Mutations in a minibinder against a metallo-beta-lactamase domain-containing protein

Target sequence: MDLSSERDAIETFILASGSTGNSLFIETENKKLLVDAGLSGKKITSLLAEVGRKPEELDAILVTHEHRDHIHGVGVMARKYKLDVYANEQTWAAMDPLIGTVAVEQKHIFDMGKVLTFGDMDIESFGVSHDAAAPQFYRFYKDNRSFVMLTDTGYCSDHIRGTIKDADAYLIESNHELEILRMGLIHGA

Starting binder: MKFTLKEGGILLIVVEDDQINAVAVDIETGEVYPFPFDGKKIEEDEEVPEELLEIALELAELRKKQ

The predicted pose of the binder on its target:
């Protein structure tokens, strides 16, 4: 295993996953972020420490949707560490009253179907459903490779098939999400 | 769990009922391995979820023909 050649890649750590809380830590040479922060700020800090990282290193939080096990710590983390927070407009409308005060300059709308350039990576947001408050998910691109995450979703749209095609890694939360993966990877060609 | 993107392979990670199951697909050979890699390829009757293994094998076949 050539570990030295992976320094320029996207490194991903599943900090927590499941009914008690969800948080994914993603880092490159230039940027560090969380996807969701579904645990207390104290617990997120502890989980980062277990992988040798500190919350002061974070640049941002991306949010998939407004369920408590995805946003529990978003407000505290954003306030304490001055993190930018990204979510689509509908998620912000639902989440904003639940997370306490976050400075206006830290709140960023990142709607489905858009691409955000974030340091040395591009981040594409996409949805799996047409609901206005439906979860959105992310594909992370760096150096002609990409990683797709699909968590806490229940339905596949025609839109997702092209969006997830040809990625190098897939992280799927499996409440029927394997059908989505099969549809996008196998049948969407 | 920690993972990174690698050339020549596809990583499938599925979380179900607070359990993580992951496999790596070698595009060149069509072989499927456990992740983290333990030195052995996965046979069709191994302990990974059957649906995940089926998807991995179908994907290997599809990508090999591209």
């Amino acid at each position: 295993m050539d570990l030295s050649s992976e320094r320029d890649a996207i490194e991903t750590f599943i900090l927590a996953s499941g009914s008690t809380g969800n948080s994914l830590f993603i880092e490159t040479e230039n940027k560090k972020l969380l996807v969701d922060a579904g645990l207390s700020g104290k617990k997120i800090t502890s989980l980062l420490a277990e992988v040798g990282r500190k919350p002061e290193e974070l640049d941002a939080i991306l949010v998939t949707h407004e369920h408590r096990d995805h946003i529990h710590g978003v407000g505290v983390m954003a306030r304490k560490y001055k993190l930018d927070v990204y979510a689509n407009e509908q998620t912000w409308a639902a989440m904003d009253p639940l997370i306490g005060t976050v400075a206006v300059e830290q709140k960023h709308i990142f709607d489905m179907g858009k691409v955000l350039t974030f340091g040395d990576m591009d981040i594409e947001s996409f949805g799996v459903s047409h609901d206005a408050a439906a979860p959105q998910f992310y594909r992370f691109y760096k150096d002609n490779r990409s990683f797709v995450m699909l968590t806490d979703t229940g339905y596949c749209s025609d839109h997702i098939r092209g969006t997830i095609k040809d990625a190098d890694a897939y992280l799927i939360e499996s409440n029927h999400e394997l059908e989505i993966l099969r549809m996008g990877l196998i049948h969407g060609a | 769990m920690k993972f990174t993107l690698k050339e020549g392979g596809i990583l499938l990670i599925v979380v179900e009922d607070d359990q993580i199951n992951a496999v790596a697909v070698d595009i060149e050979t069509g072989e499927v391995y456990p992740f983290p890699f333990d030195g052995k390829k996965i046979e069709e009757d191994e302990e990974v979820p059957e649906e995940l293994l089926e998807i991995a094998l179908e994907l290997a076949e599809l990508r090999k023909k591209q």

All structures and binding effects described here were computed rather than measured.

The first design, Ile13→Ser, Val15→Leu and Leu59→Phe, was predicted to be strongly affinity-reducing relative to the starting binder, which remained the template. No reliable binding mode emerged. Binder Ile13 and Val15 had hydrogen-bonded through their backbones along target Tyr170 to Ser174, and serine plausibly gave up Ile13's hydrophobic contact with target Leu171, although the other mutations may have contributed.

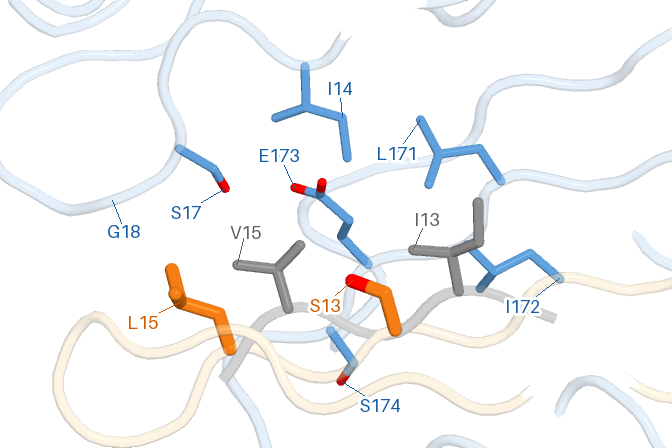
Val15→Leu and Ile13→Ser, with old side chains in gray, new ones in orange and target residues, including Ser17 and Leu171, in blue. Each close-up shows one of several predicted models, with close polar atoms joined by dashes; the discussion ignores those that don't recur across predictions.

When Met1→Glu, Phe3→His and Leu5→Lys were introduced, predicted binding was greatly weakened, and the binder could not be placed with confidence. Its Phe3 and Leu5 had both rested against target Phe147, a nonpolar surface probably ill suited to polar replacements.

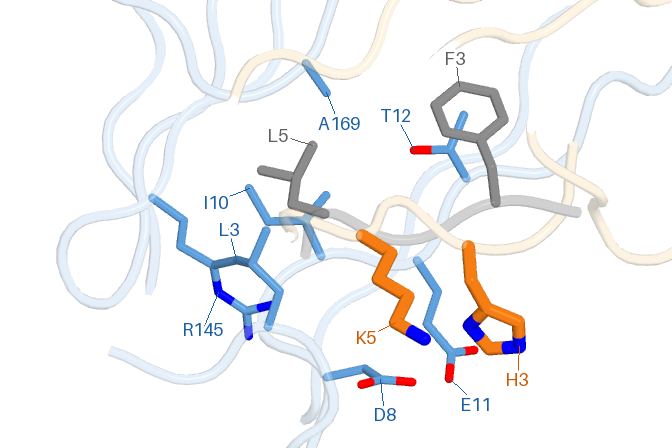
Leu5→Lys and Phe3→His near target Ile10, Thr12 and Ala169.

Lys2→His with Leu5→Val appeared to make the modelled binder more potent, and this became the template. Binder His2 replaced a salt bridge to target Glu11 with a hydrogen bond, and binder Thr4 also bonded to that glutamate. Val5 still touched target Phe147 and Ala169 while adding packing and a backbone hydrogen bond with target Ile10. The shorter side chain may have let the backbones pair further, offsetting losses such as binder Glu7's salt bridge to target Arg145.

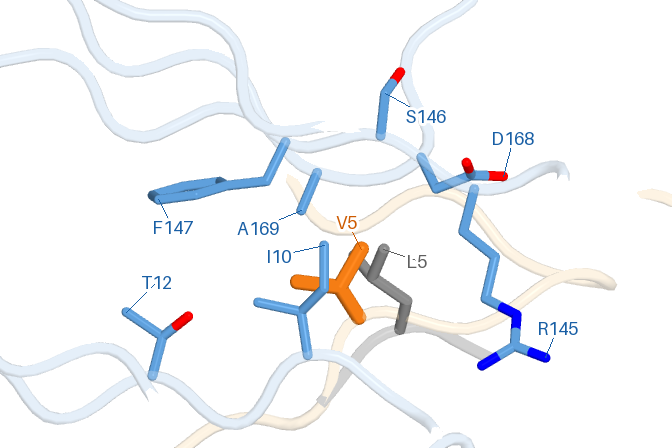
Leu5→Val beside target Ile10, Phe147 and Ala169.

Met1→Pro, Ile10→Val and Arg63→Lys rendered the binder stickier in the prediction and were carried forward. Pro1 preserved the contacts with target Ile14, and the salt bridge from binder position 63 moved from target Asp166 to Asp168. Val10 withdrew from target Tyr170, which binder Leu59 now touched. No single mutation could be credited.

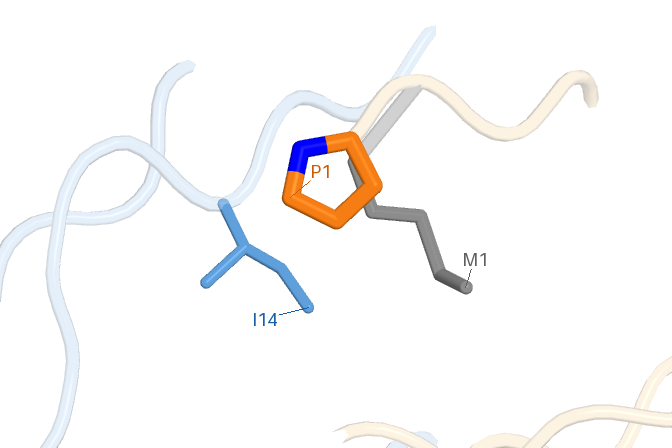
Met1→Pro next to target Ile14.

With Ile55→Tyr and Gln66→His, predicted binding went down. Tyr55 reached the same target residues as isoleucine, Leu178 and Arg182, while His66 lost glutamine's hydrogen bond to target Asp166. Binder Glu16 also let go of target Asn175, so the cost may have lain in polar contacts.

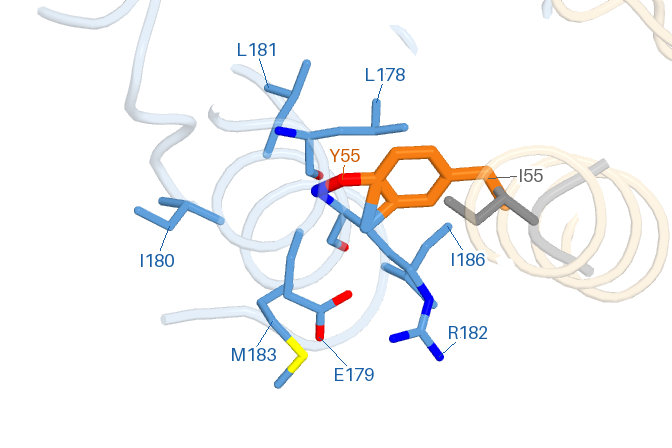
Ile55→Tyr with target Leu178 and Arg182.

The binder bearing Lys6→Arg, Gly9→Val and Glu51→Leu was predicted to perform much like the template and was not kept. Arg6 gained a salt bridge to target Glu6, and Leu51 removed a negative charge near target Glu179. These apparent gains may have been cancelled as binder Pro1 and Glu7 lost their packing against target Ile14 and Arg145, respectively.

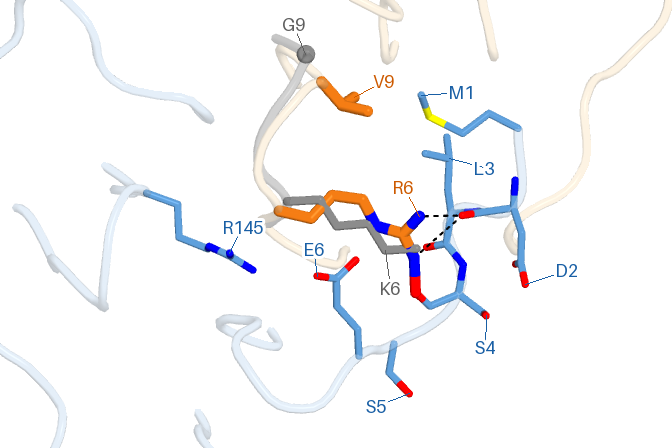
Lys6→Arg and Gly9→Val with target Leu3, Glu6 and Arg145.

Lys6→Tyr, Val14→Ala and Glu58→Lys were computed to be affinity-reducing. Tyr6 lay against target Glu6, and Ala14 still touched target Leu178, although binder Leu12 no longer did. The charge reversal at binder position 58 removed a salt bridge to target Arg182, a plausible part of the loss.

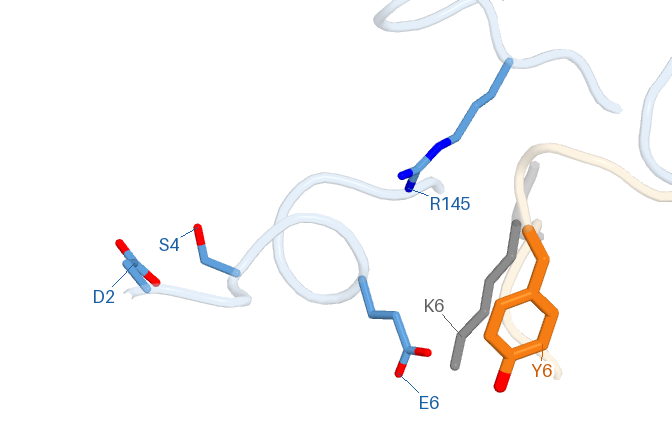
Lys6→Tyr near target Glu6 and Arg145.

When Phe3→Tyr, Leu11→Ile and Leu62→Val entered the template, predicted binding was weakened. Tyr3 and Ile11 reproduced the old contacts, whereas the shorter Val62 largely lost touch with target Leu185 and Ile186. That lost packing could explain the result, though a cost from the strand mutations could not be excluded.

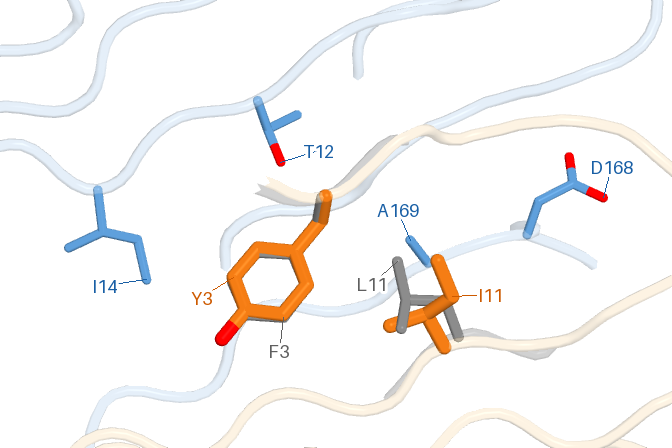
Phe3→Tyr and Leu11→Ile with target Thr12, Ile14, Asp168 and Ala169.

Glu43→Val, Glu51→Leu and Leu52→Val made for a more potent binder in the model, giving a new template. Leu51 lay across target Leu178, Glu179 and Arg182, and binder Glu16 gained a hydrogen bond to target His176. Neither new valine made lasting contact, although Leu52 had touched target Leu178. Relieving repulsion from target Glu179 probably helped, but Glu51→Leu had also appeared in a neutral design, so the accompanying mutations seemed to matter.

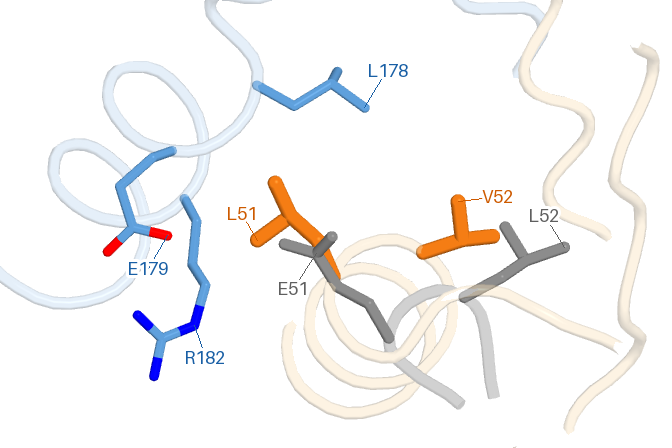
Glu51→Leu and Leu52→Val near target Leu178, Glu179 and Arg182.

Gly9→Val with Val15→Ile left the modelled binder far less sticky. It adopted a different pose: Val9 now paired with the backbone of target Ser174, formerly a partner of binder Val15, while Ile15 paired with target Asp168. This suggested that the strand had turned around, despite the modest chemical changes.

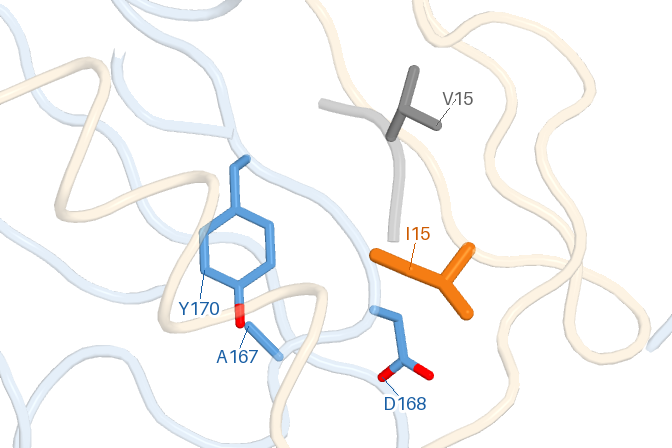
Val15→Ile near target Asp168 and Tyr170, with the old binder laid onto the new pose.

With Pro1→Arg and Leu59→Val, predicted binding went down sharply. Arg1 retained the backbone hydrogen bond to target Ile14 but not the packing. Val59 lost target Tyr170 and only grazed Leu185, so both sites appeared to surrender useful nonpolar contact.

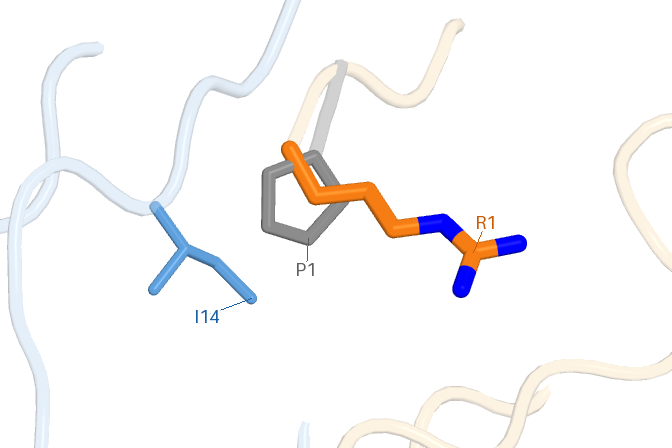
Pro1→Arg beside target Ile14.

The binder bearing Thr4→Trp and Leu59→Tyr was predicted to underperform the template by a wide margin. Trp4 spread over the target's N-terminal residues, and Tyr59 added hydrogen bonds to target Asp166, Ala167 and Tyr170. Hydrogen bonds to target Glu11 from binder position 4 and to target His176 from binder Glu16 disappeared, but the contacts did not readily explain so large a drop.

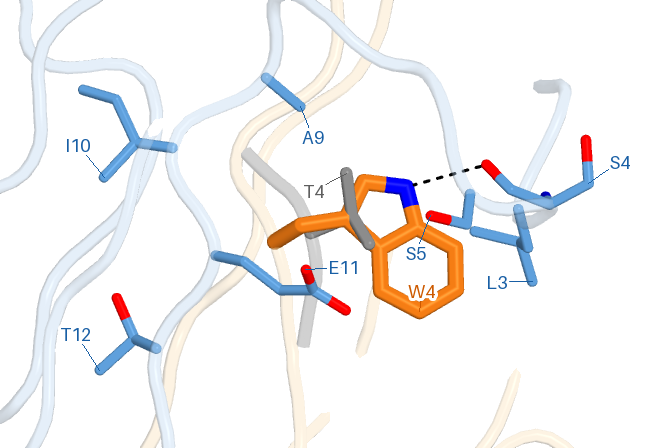
Thr4→Trp with target Leu3, Ser4, Ala9 and Glu11.

Phe3→Leu, Ile13→Glu and Leu51→Ile came out as strongly affinity-reducing in the calculation, with no dependable pose. Binder Phe3 had touched target Thr12 and Phe147, and Ile13 had covered target Leu171. A carboxylate would be costly to bury against that leucine, making Glu13 a likely, though unproven, cause.

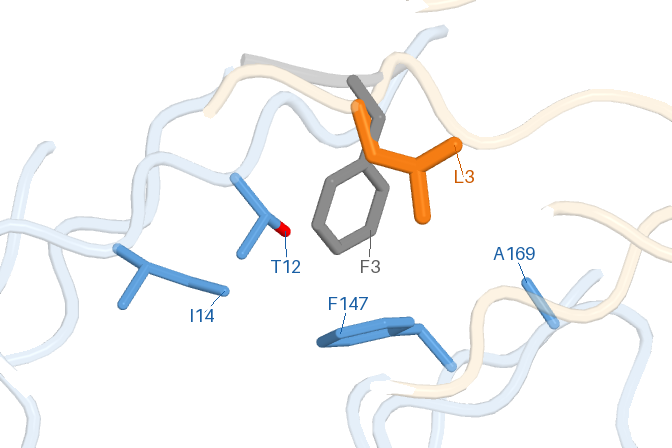
Phe3→Leu near target Thr12, Ile14 and Phe147.

When Leu12→Tyr, Val15→Gln and Leu51→Phe were introduced, predicted binding was severely weakened and the complex became uncertain. Binder Leu12 had leaned on target Ile172, Val15 had paired with that residue's backbone, and Leu51 had met the target helix at Leu178. Larger or more polar side chains may have disturbed this fit.

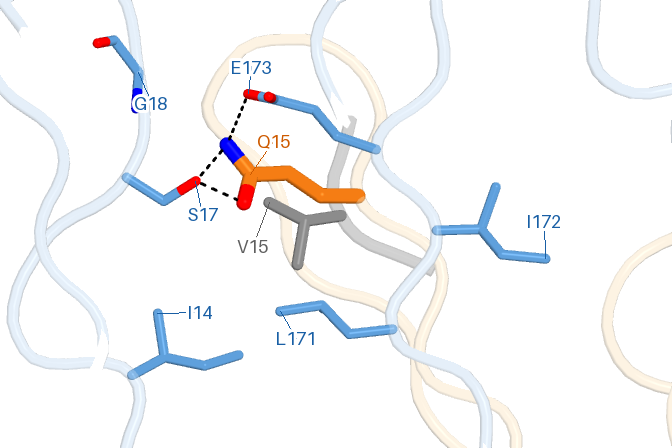
Val15→Gln with target Ile14, Ser17 and Ile172.

His2→Ile, Leu11→Asp and Leu59→Trp were expected to render the binder far less potent, and no convincing pose was found. Isoleucine could not reproduce His2's side-chain hydrogen bond to target Glu11. Aspartate would put a charge against target Ala169, and tryptophan might crowd target Tyr170 and Leu185.

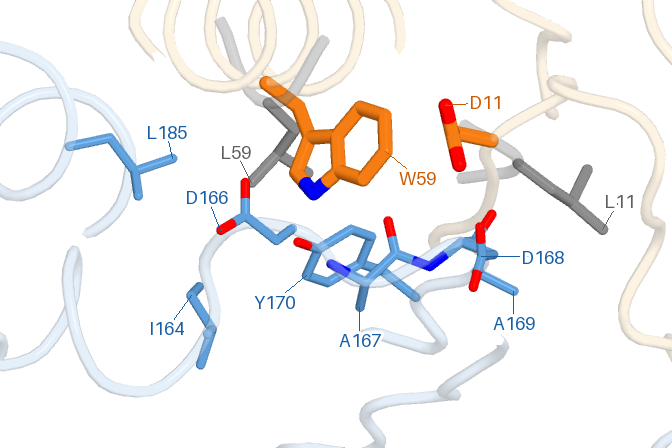
Leu59→Trp and Leu11→Asp near target Ala169, Tyr170 and Leu185, with the variant laid onto the template's pose.

Val5→Trp, Lys6→Arg and Leu62→Asp made the binder much less sticky in the prediction. Trp5 touched more of the target but lost the backbone hydrogen bond to its Ile10, and binder His2 and Thr4 lost their bonds to target Glu11, suggesting that bulk displaced the strand. Arg6 found no lasting partner, and Asp62 gave up leucine's packing against target Arg161.

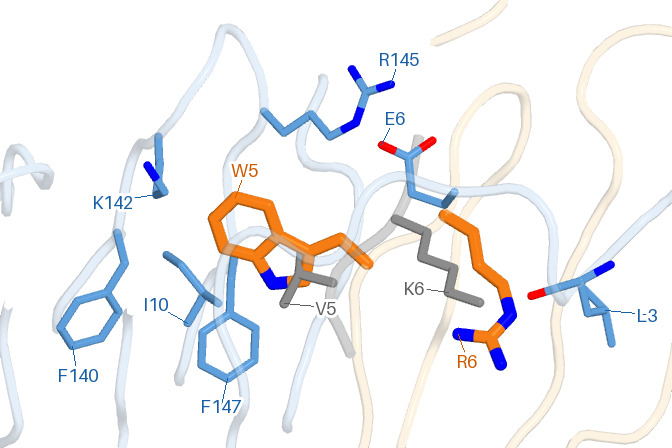
Val5→Trp and Lys6→Arg with target Ile10, Arg145 and Phe147.

The best design overall carried Met1→Pro, Lys2→His, Leu5→Val, Ile10→Val, Glu43→Val, Glu51→Leu, Leu52→Val and Arg63→Lys. It was predicted to bind far better than the starting binder, through a confidently modelled interface.

Final binder: PHFTVKEGGVLLIVVEDDQINAVAVDIETGEVYPFPFDGKKIVEDEEVPELVLEIALELAELKKKQ

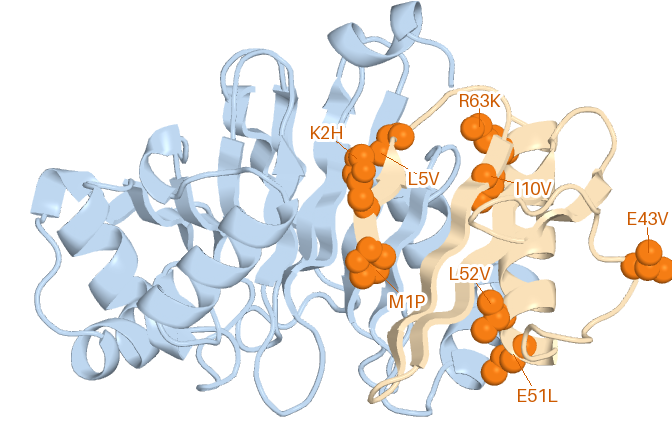
The final complex, with the target in pale blue, the binder in pale orange and side chains that differ from the start as orange spheres.

The predictions favored a binder that paired backbones with two stretches of the target: its first strand and adjoining loop with target Ile10 to Ile14, and its second strand with target Asp168 to Ser174. Along the first, the preferred binder had proline at position 1, hydrogen-bonding side chains at 2 and 4 for target Glu11, and phenylalanine at 3 with a compact valine at 5 for target Phe147. Along the second, it kept aliphatic Leu11, Leu12, Ile13 and Val15, with Glu16 reaching target His176. Its helix supplied aliphatic residues at 51, 55, 59 and 62, plus Glu54 for target Arg182 and Lys63 for target Asp168.

Because mutations came in groups, these preferences remained inferences. The predictions disfavored designs with polar or charged residues at binder positions 3, 5, 11, 13 or 15, tryptophan at 4 or 5, lysine at 58, or a replacement for leucine at 59 or 62. Extra contact from a bulky side chain was generally a poor trade for intact strand pairing and close nonpolar packing.